The starting design is an antibody Fv modelled against a protein from Photorhabdus luminescens subsp. laumondii TTO1 (genome segment 11/17), with the loops of both chains resting on a surface made mostly of strands. All structures and effects on binding described here are computed estimates, and none has been tested experimentally.

Target sequence: MQKIRLWIISNYNYPVIVNNESLVVDIDTDKSIARFTVWDDLSCMLEILDVDTEKYIINERRELASDNEVIEAFKEFHSLLN

Starting design: VH: QVQLQESGPGLVKPSETLSLTCTVSGFSILFQFWHWVRQAPGKGLEWLGVIMYSGFTRYNTPFTSRLTISVDTSKNQFSLKLSSVTAADTAVYYCAREELMYFDHWGQGTLVTVSS VL: EIVLTQSPDFQSVTPKEKVTITCRASQSIYKRLHWYQQKPDQSPKLLIKHASTLESGIPSRFSGSGSGTDFTLTINSLEAEDAATYYCQQISALGGTFGQGTKLEIK

A model of the two together, with the target as the first chain:
């Protein structure tokens, strides 16, 4: 969890909340409501809602095997932001 | 159809632990955020905290020393324990399911009275 | 902590009138603001999600607007069944909060 946190704060300016081996990043834009969640078993939740269409751009749960895979999931998540 | 049902003792003595369970039916507890909210008689809604299946929790600041929320995935249930209760903890307690930052389903609520 | 402040605390209203309830956040929450209706002895019911999206099954006389810090719930042509207490709410990584509530009563 700490490697993932450190990578995110080194590459982006989003607040990262770490609690009991879990990590949450809320990302607000004028076009989307977004949340990236990762747990200590390396499962993740990628949620982006387009506020204008009221449809999810992504709403996925993933079960991942390494910190590097979680980092790649965050990159994909971030690339989908408006 | 998703249903949430609170259960537990309706009367708790001061200084003891309030313990409630929310039973979830029609949906798996594994994939959502699950909340506890309370409402003292004649008062507004007060958010208590949240849990996810992995044990991720967050508690409202006044409760961090007394509140524990836990999950039992095998029973599709999540639970609340509030220690060292006083009369101020008398309230209707609700469980709720979160869908991206809003509560789409609520339990019916259960009144817990803290009294000698 | 994000504080939500509703206005008014109480309003006595006449059927068929337009009613406006406001919610102000202590910092920008973008569109992360939701509205609930609660009738006596009932659980809260979701009306509006993400500031302006009407929940399925909610009458179209209800609408929401706003972004950032200032949000509004509107009831066009109030009906007697709309007498209730209304709460705004947000959840973020910083935790959840409710407004203090707005009670509507029928004259």
């Amino acid at each position: 969890m700490q490697k993932i946190r450190l990578w995110i704060i080194s590459n982006y300016n989003y607040p990262v909340i770490v609690n009991n081996e879990s990590l949450v990043v809320d990302i607000d834009t004028d076009k989307s409501i977004a949340r990236f969640t990762v747990w200590d078993d390396l499962s993740c939740m990628l949620e982006i809602l387009d506020v204008d269409t009221e449809k999810y751009i992504i709403n996925e749960r993933r079960e991942l095997a390494s910190d590097n895979e979680v980092i790649e999931a965050f990159k994909e998540f971030h690339s989908l932001l408006n | 159809q998703v249903q949430l049902q609170e259960s537990g003792p309706g009367l708790v003595k001061p200084s003891e632990t309030l313990s409630l369970t929310c039973t979830v039916s029609g949906f798996s507890i594994l994939f959502q955020f699950w909340h506890w909210v309370r409402q003292a008689p004649g008062k507004g809604l007060e958010w208590l905290g949240v849990i996810m299946y992995s044990g991720f929790t967050r508690y409202n600041t006044p409760f961090t020393s007394r509140l524990t929320i836990s999950v039992d995935t095998s029973k599709n249930q999540f639970s609340l324990k509030l220690s060292s209760v006083t009369a101020a903890d008398t309230a209707v307690y609700y469980c709720a399911r979160e869908e991206l930052m809003y509560f789409d389903h609520w339990g019916q609520g259960t009144l817990v009275t803290v009294s000698s | 902590e994000i504080v939500l402040t509703q206005s008014p605390d109480f309003q006595s209203v006449t059927p068929k009138e337009k009613v406006t309830i406001t919610c102000r956040a202590s910092q920008s929450i973008y569109k992360r603001l939701h509205w609930y209706q609660q009738k006596p002895d009932q659980s809260p019911k979701l009306l509006i999600k993400h500031a302006s999206t009407l929940e399925s099954g909610i009458p179209s006389r209800f609408s929401g607007s706003g972004s950032g810090t200032d949000f509004t719930l509107t009831i066009n042509s109030l009906e007697a069944e709309d007498a209730a207490t209304y709460y705004c709410q947000q959840i973020s990584a910083l935790g959840g909060t409710f407004g203090q509530g707005t009670k509507l009563e029928i004259k």

Binder residues carry the prefix H: (heavy chain) or L: (light chain), and unprefixed residues belong to the target. Numbering is sequential along each chain and follows no antibody scheme.

In CDR-H3, H:Leu100 and H:Met101 lie against Ile33 and Arg35, and H:Glu98 forms a salt bridge with Arg35. CDR-H2 covers Asn19, Ser22 and Trp39. On the light chain, CDR-L1 meets Asp26 and Asp28, CDR-L2 reaches Ile33, Leu49 and Glu54, and CDR-L3 sits on Ile17 and Val24. Each variant is built on and compared with the template, meaning the best design so far.

The first variant changes L:Ser92 to Arg in CDR-L3, where the serine grazes Asp26. Predicted affinity falls, and the template is kept. The variant cannot be placed reliably, so there is no evidence that arginine pairs with the nearby acid; it may simply be too large.

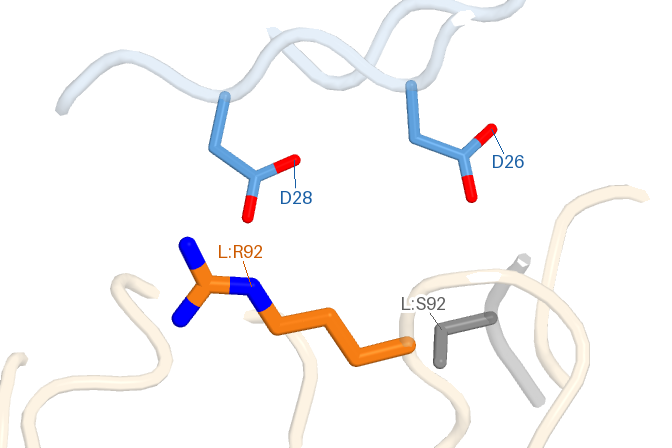
L:Ser92 to Arg near Asp26 and Asp28, with the old side chain in gray, the new one in orange and target residues in blue. The close-ups each come from a single predicted structure, whose polar contacts are dashed; only those that persist from model to model count as bonds in the text.

The next variant combines H:Leu100 to Lys with L:Arg32 to Val. The leucine nestles among Ile33, Arg35, Glu47, Leu49 and Tyr56. The CDR-L1 arginine forms salt bridges with Asp26 and Asp28, touches Ile33 and hydrogen-bonds to the Ala34 backbone. The result is a large predicted loss, with no dependable binding geometry. Placing a charge in a partly nonpolar site and removing the salt bridges could both be costly, but this variant cannot separate them.

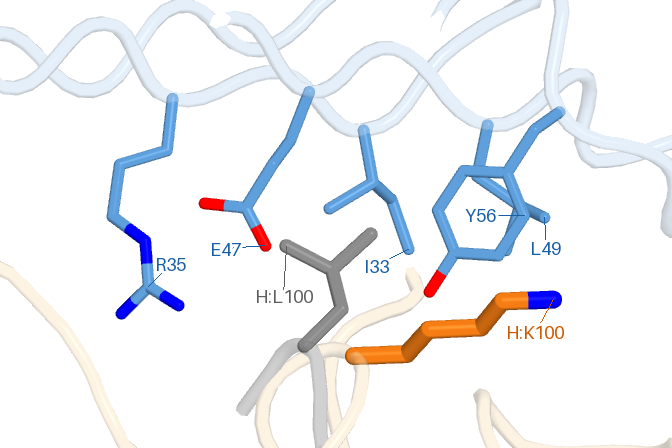
H:Leu100 to Lys, superimposed on the template's pose, with Ile33, Arg35, Glu47, Leu49 and Tyr56.

In CDR-H1, H:Leu30 to Tyr replaces a residue in marginal contact with Arg61. The substitution is predicted to be tolerated, with no clear benefit, and is not adopted. Tyrosine lies against Arg61 and adds a backbone hydrogen bond to it, although these contacts appear to bring little net reward.

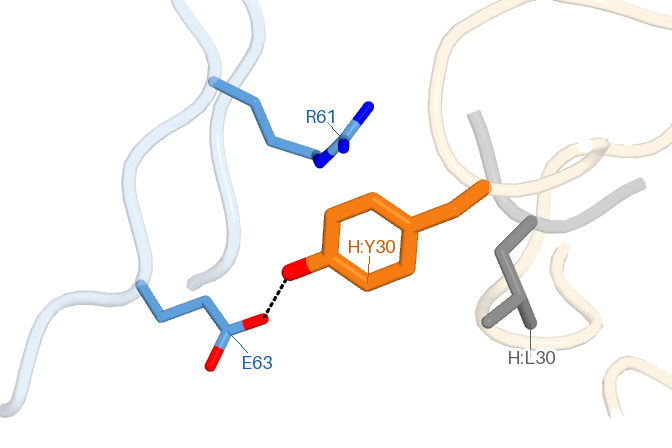
H:Leu30 to Tyr beside Arg61 and Glu63.

L:Ser92 to Asp returns to the serine at the edge of Asp26. The modelled interaction gets weaker, and no reliable pose emerges. Repulsion from Asp26 is plausible, but since arginine also fares poorly, a preference for a small, uncharged residue better explains both results.

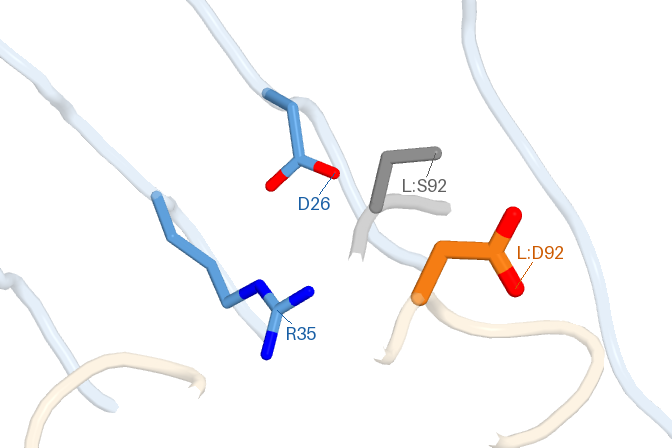
L:Ser92 to Asp near Asp26 and Arg35.

H:Met101 to Val shortens a CDR-H3 side chain that rests on Ile33 and Arg35. Predicted affinity rises, and this variant becomes the template. Valine keeps only the Ile33 contact, and elsewhere H:Phe33 loses touch with Trp39. The contacts do not explain the gain, though a compact, branched residue may give up less flexibility on binding than methionine.

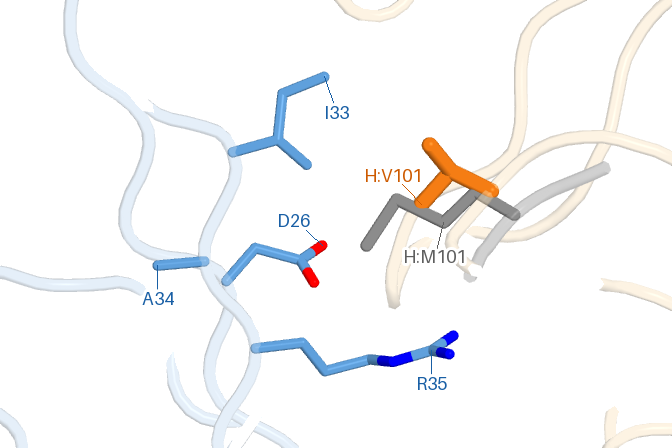
H:Met101 to Val with Asp26, Ile33, Ala34 and Arg35.

In CDR-L3, L:Leu94 to Asn alters a residue that only brushes Ile17. Predicted affinity is essentially unchanged, so leucine stays. Asparagine makes fuller contact with Ile17, but a polar amide probably gains little from a hydrocarbon neighbour.

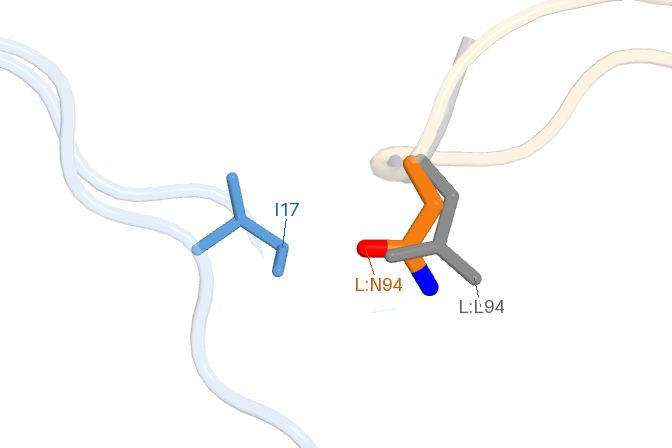
L:Leu94 to Asn beside Ile17.

H:Leu100 to Tyr puts an aromatic ring where the template's leucine meets Ile33, Arg35, Glu47 and Tyr56. This is predicted to be severely damaging. The model finds no convincing placement for the variant, which suggests that the site cannot accommodate the larger, more rigid side chain.

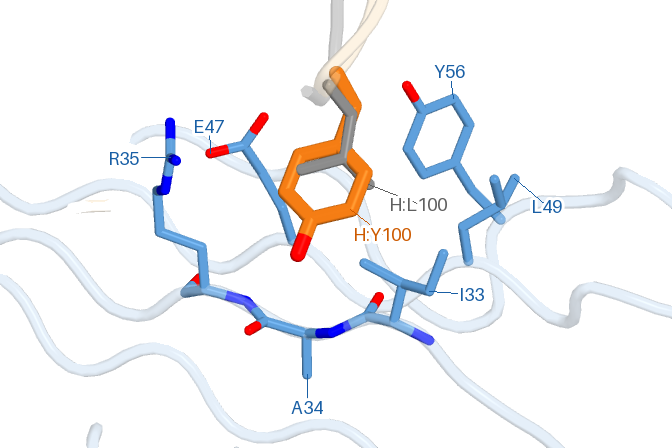
H:Leu100 to Tyr among Ile33, Ala34, Arg35, Glu47, Leu49 and Tyr56.

L:Lys49 to His and L:His50 to Arg are made together. The framework lysine scarcely reaches Glu54, whereas the CDR-L2 histidine contacts Ile33, Leu49 and Glu54 and hydrogen-bonds to that glutamate. The pair brings a predicted loss and is discarded. L:His49 has no persistent target contact, and L:Arg50 retains Ile33 and Leu49 but not Glu54. Elsewhere, H:Phe33 regains Trp39, H:Tyr53 meets Arg61 and H:Phe56 leaves Val24. The missing hydrogen bond is a likely contributor, although neither substitution is tested alone.

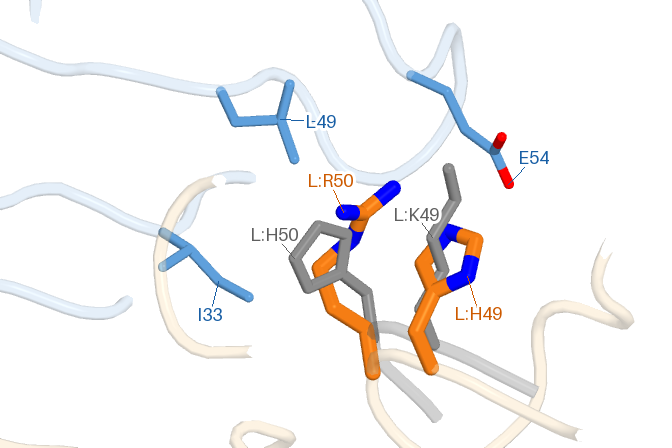
L:Lys49 to His and L:His50 to Arg with Ile33, Leu49 and Glu54.

L:Arg32 to Asn exchanges the arginine that pairs with Asp26 and Asp28 for a neutral amide. Predicted affinity falls sharply. The pose is uncertain, but asparagine lacks both the charge and the reach to serve these acids in the same way. The same reasoning fits the earlier double variant with valine here.

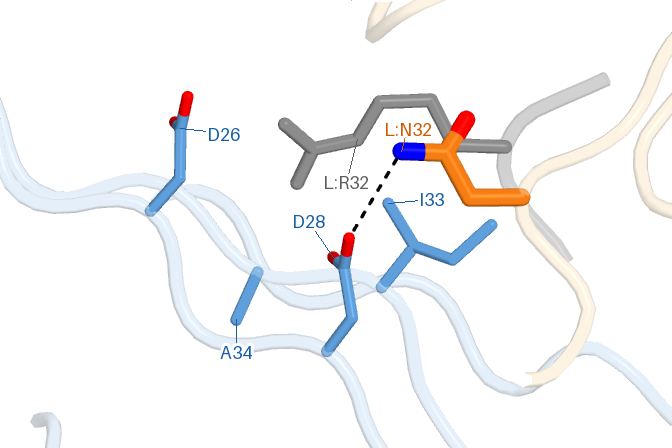
L:Arg32 to Asn with Asp26, Asp28, Ile33 and Ala34.

H:Leu100 to Pro again replaces the leucine lying against Ile33, Arg35, Glu47 and Tyr56. The modelled interaction gets much weaker, and the complex has no well-defined arrangement. Proline probably fills less of the site, and its ring may also distort the CDR-H3 backbone.

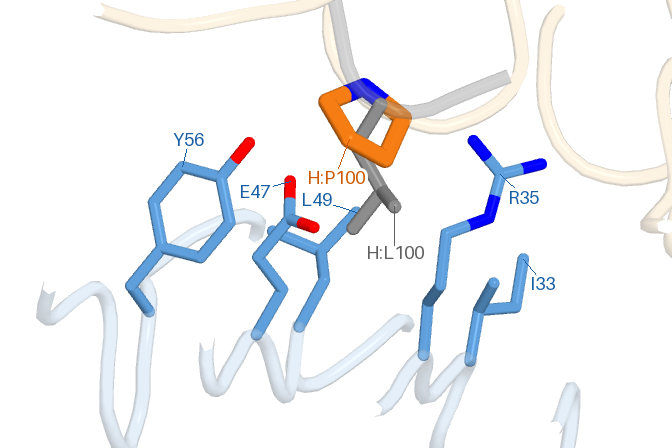
H:Leu100 to Pro among Ile33, Arg35, Glu47, Leu49 and Tyr56.

Another variant pairs H:Arg58 to Asn in CDR-H2 with L:Ala93 to Val in CDR-L3. The arginine makes glancing contact with Asn19, while the alanine sits on Ile17 and Val24 and forms a backbone hydrogen bond to Asp26. The combination is predicted to be advantageous, and both substitutions enter the template. H:Asn58 has no stable target contact, whereas L:Val93 preserves the alanine's interactions and also presses against Asp26. In addition, H:Ser54 gains a hydrogen bond to Ser22 and L:Leu94 reaches Pro15. Fuller packing by valine is a reasonable explanation, but removal of the arginine may also contribute.

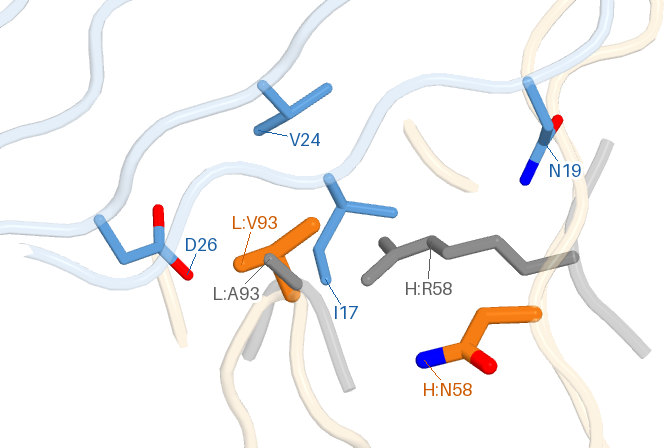
L:Ala93 to Val and H:Arg58 to Asn with Ile17, Asn19, Val24 and Asp26.

H:Leu100 to Gly removes the side chain that contacts Ile33, Arg35, Glu47 and Tyr56. A large predicted loss follows, with no trustworthy pose. Together with the tyrosine, proline and lysine-containing variants, this suggests that the site needs a nonpolar side chain of about leucine's size and shape.

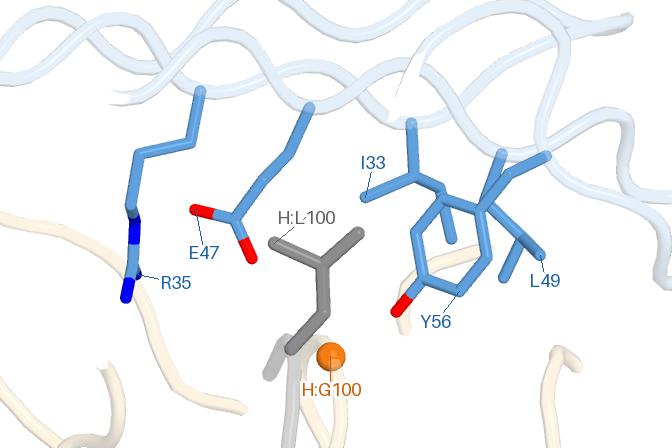
H:Leu100 to Gly among Ile33, Arg35, Glu47, Leu49 and Tyr56.

In CDR-L2, L:Thr53 to Asn changes a residue that touches and hydrogen-bonds to Glu54. The modelled interaction is about as strong as before, and the template keeps threonine. Asparagine maintains the Glu54 interactions and adds a hydrogen bond to the Val51 backbone, which may do little more than replace a bond to water.

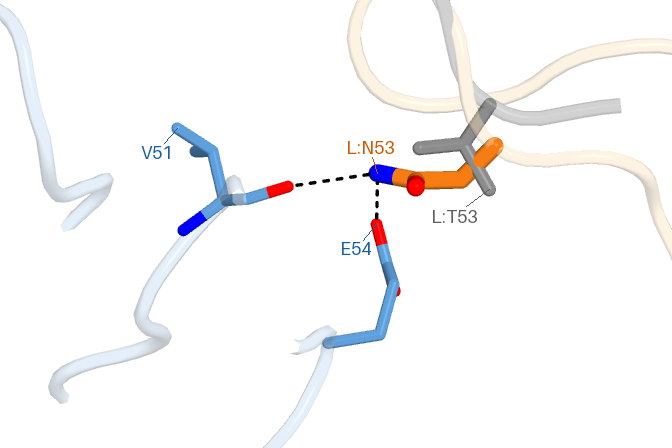
L:Thr53 to Asn beside Val51 and Glu54.

H:Tyr53 to Asp replaces a CDR-H2 ring that leans on Trp39 in the template. There is a predicted gain, and the substitution is carried forward. Aspartate forms a hydrogen bond to Trp39 in place of the packing contact. Tryptophan's indole NH is a donor, so a short acceptor may suit this spot better than a bulky ring.

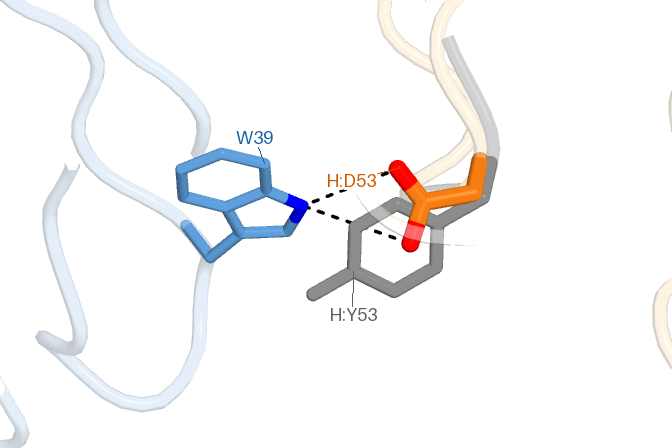
H:Tyr53 to Asp beside Trp39.

H:Val101 to Gly removes the side chain resting on Ile33. Predicted affinity holds roughly level, and valine is retained. Glycine makes no lasting target contact, H:Leu100 loses Ile33 and Arg35, and the salt bridge from L:Lys31 to Asp52 disappears. L:Arg32 gains packing against Asp28 but approaches the like-charged Arg35, as H:Glu99 does Glu47. These mostly unfavorable shifts do not account for the neutral outcome, which hints that bulk at this position is dispensable.

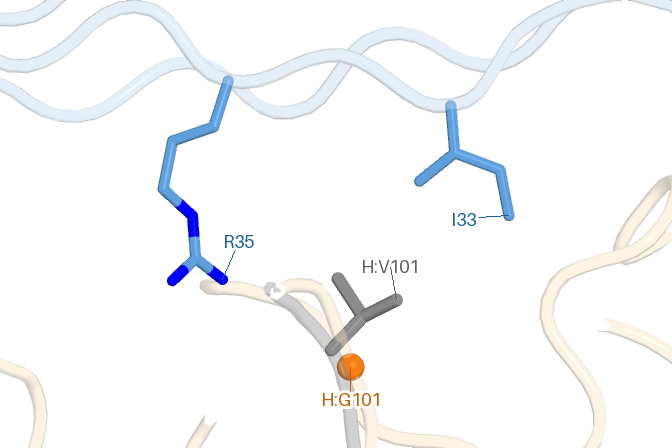
H:Val101 to Gly with Ile33 and Arg35.

The best design overall carries H:Tyr53 to Asp, H:Arg58 to Asn, H:Met101 to Val and L:Ala93 to Val. Its predicted affinity is far above that of the starting design, and its interface is modelled with confidence.

Final design: VH: QVQLQESGPGLVKPSETLSLTCTVSGFSILFQFWHWVRQAPGKGLEWLGVIMDSGFTNYNTPFTSRLTISVDTSKNQFSLKLSSVTAADTAVYYCAREELVYFDHWGQGTLVTVSS VL: EIVLTQSPDFQSVTPKEKVTITCRASQSIYKRLHWYQQKPDQSPKLLIKHASTLESGIPSRFSGSGSGTDFTLTINSLEAEDAATYYCQQISVLGGTFGQGTKLEIK

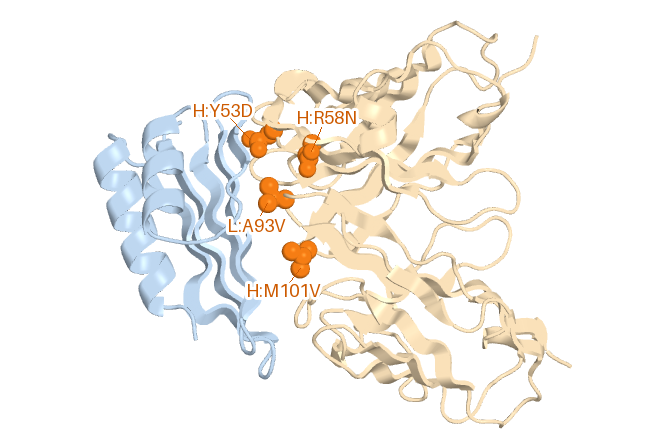
The whole final complex, with the target in pale blue, the binder in pale orange and side chains that differ from the start as orange spheres.

Against this target, the predictions most clearly favor keeping H:Leu100, a medium-sized aliphatic residue fitted among Ile33, Arg35, Glu47 and Tyr56, and L:Arg32, a long cation beside Asp26 and Asp28. Around them, they favor a compact residue such as H:Val101 over methionine, and a short hydrogen-bond acceptor, H:Asp53, at Trp39. The nonpolar L:Val93 on Ile17 and Val24 is supported only together with H:Asn58, and the case for keeping L:His50 bonded to Glu54 also rests on a double variant. The H:Glu98 salt bridge to Arg35 and the aromatic packing of H:Phe56 appear in both the starting and final models, but neither residue is varied.

The predictions argue against making H:Leu100 aromatic, proline or glycine, against replacing L:Arg32 with a short neutral residue, and against putting either charge in place of L:Ser92. Extra contacts from replacing H:Leu30, L:Thr53 or L:Leu94 bring no clear predicted gain, so the models favor side chains that match the key sites in size and charge over simply adding contacts.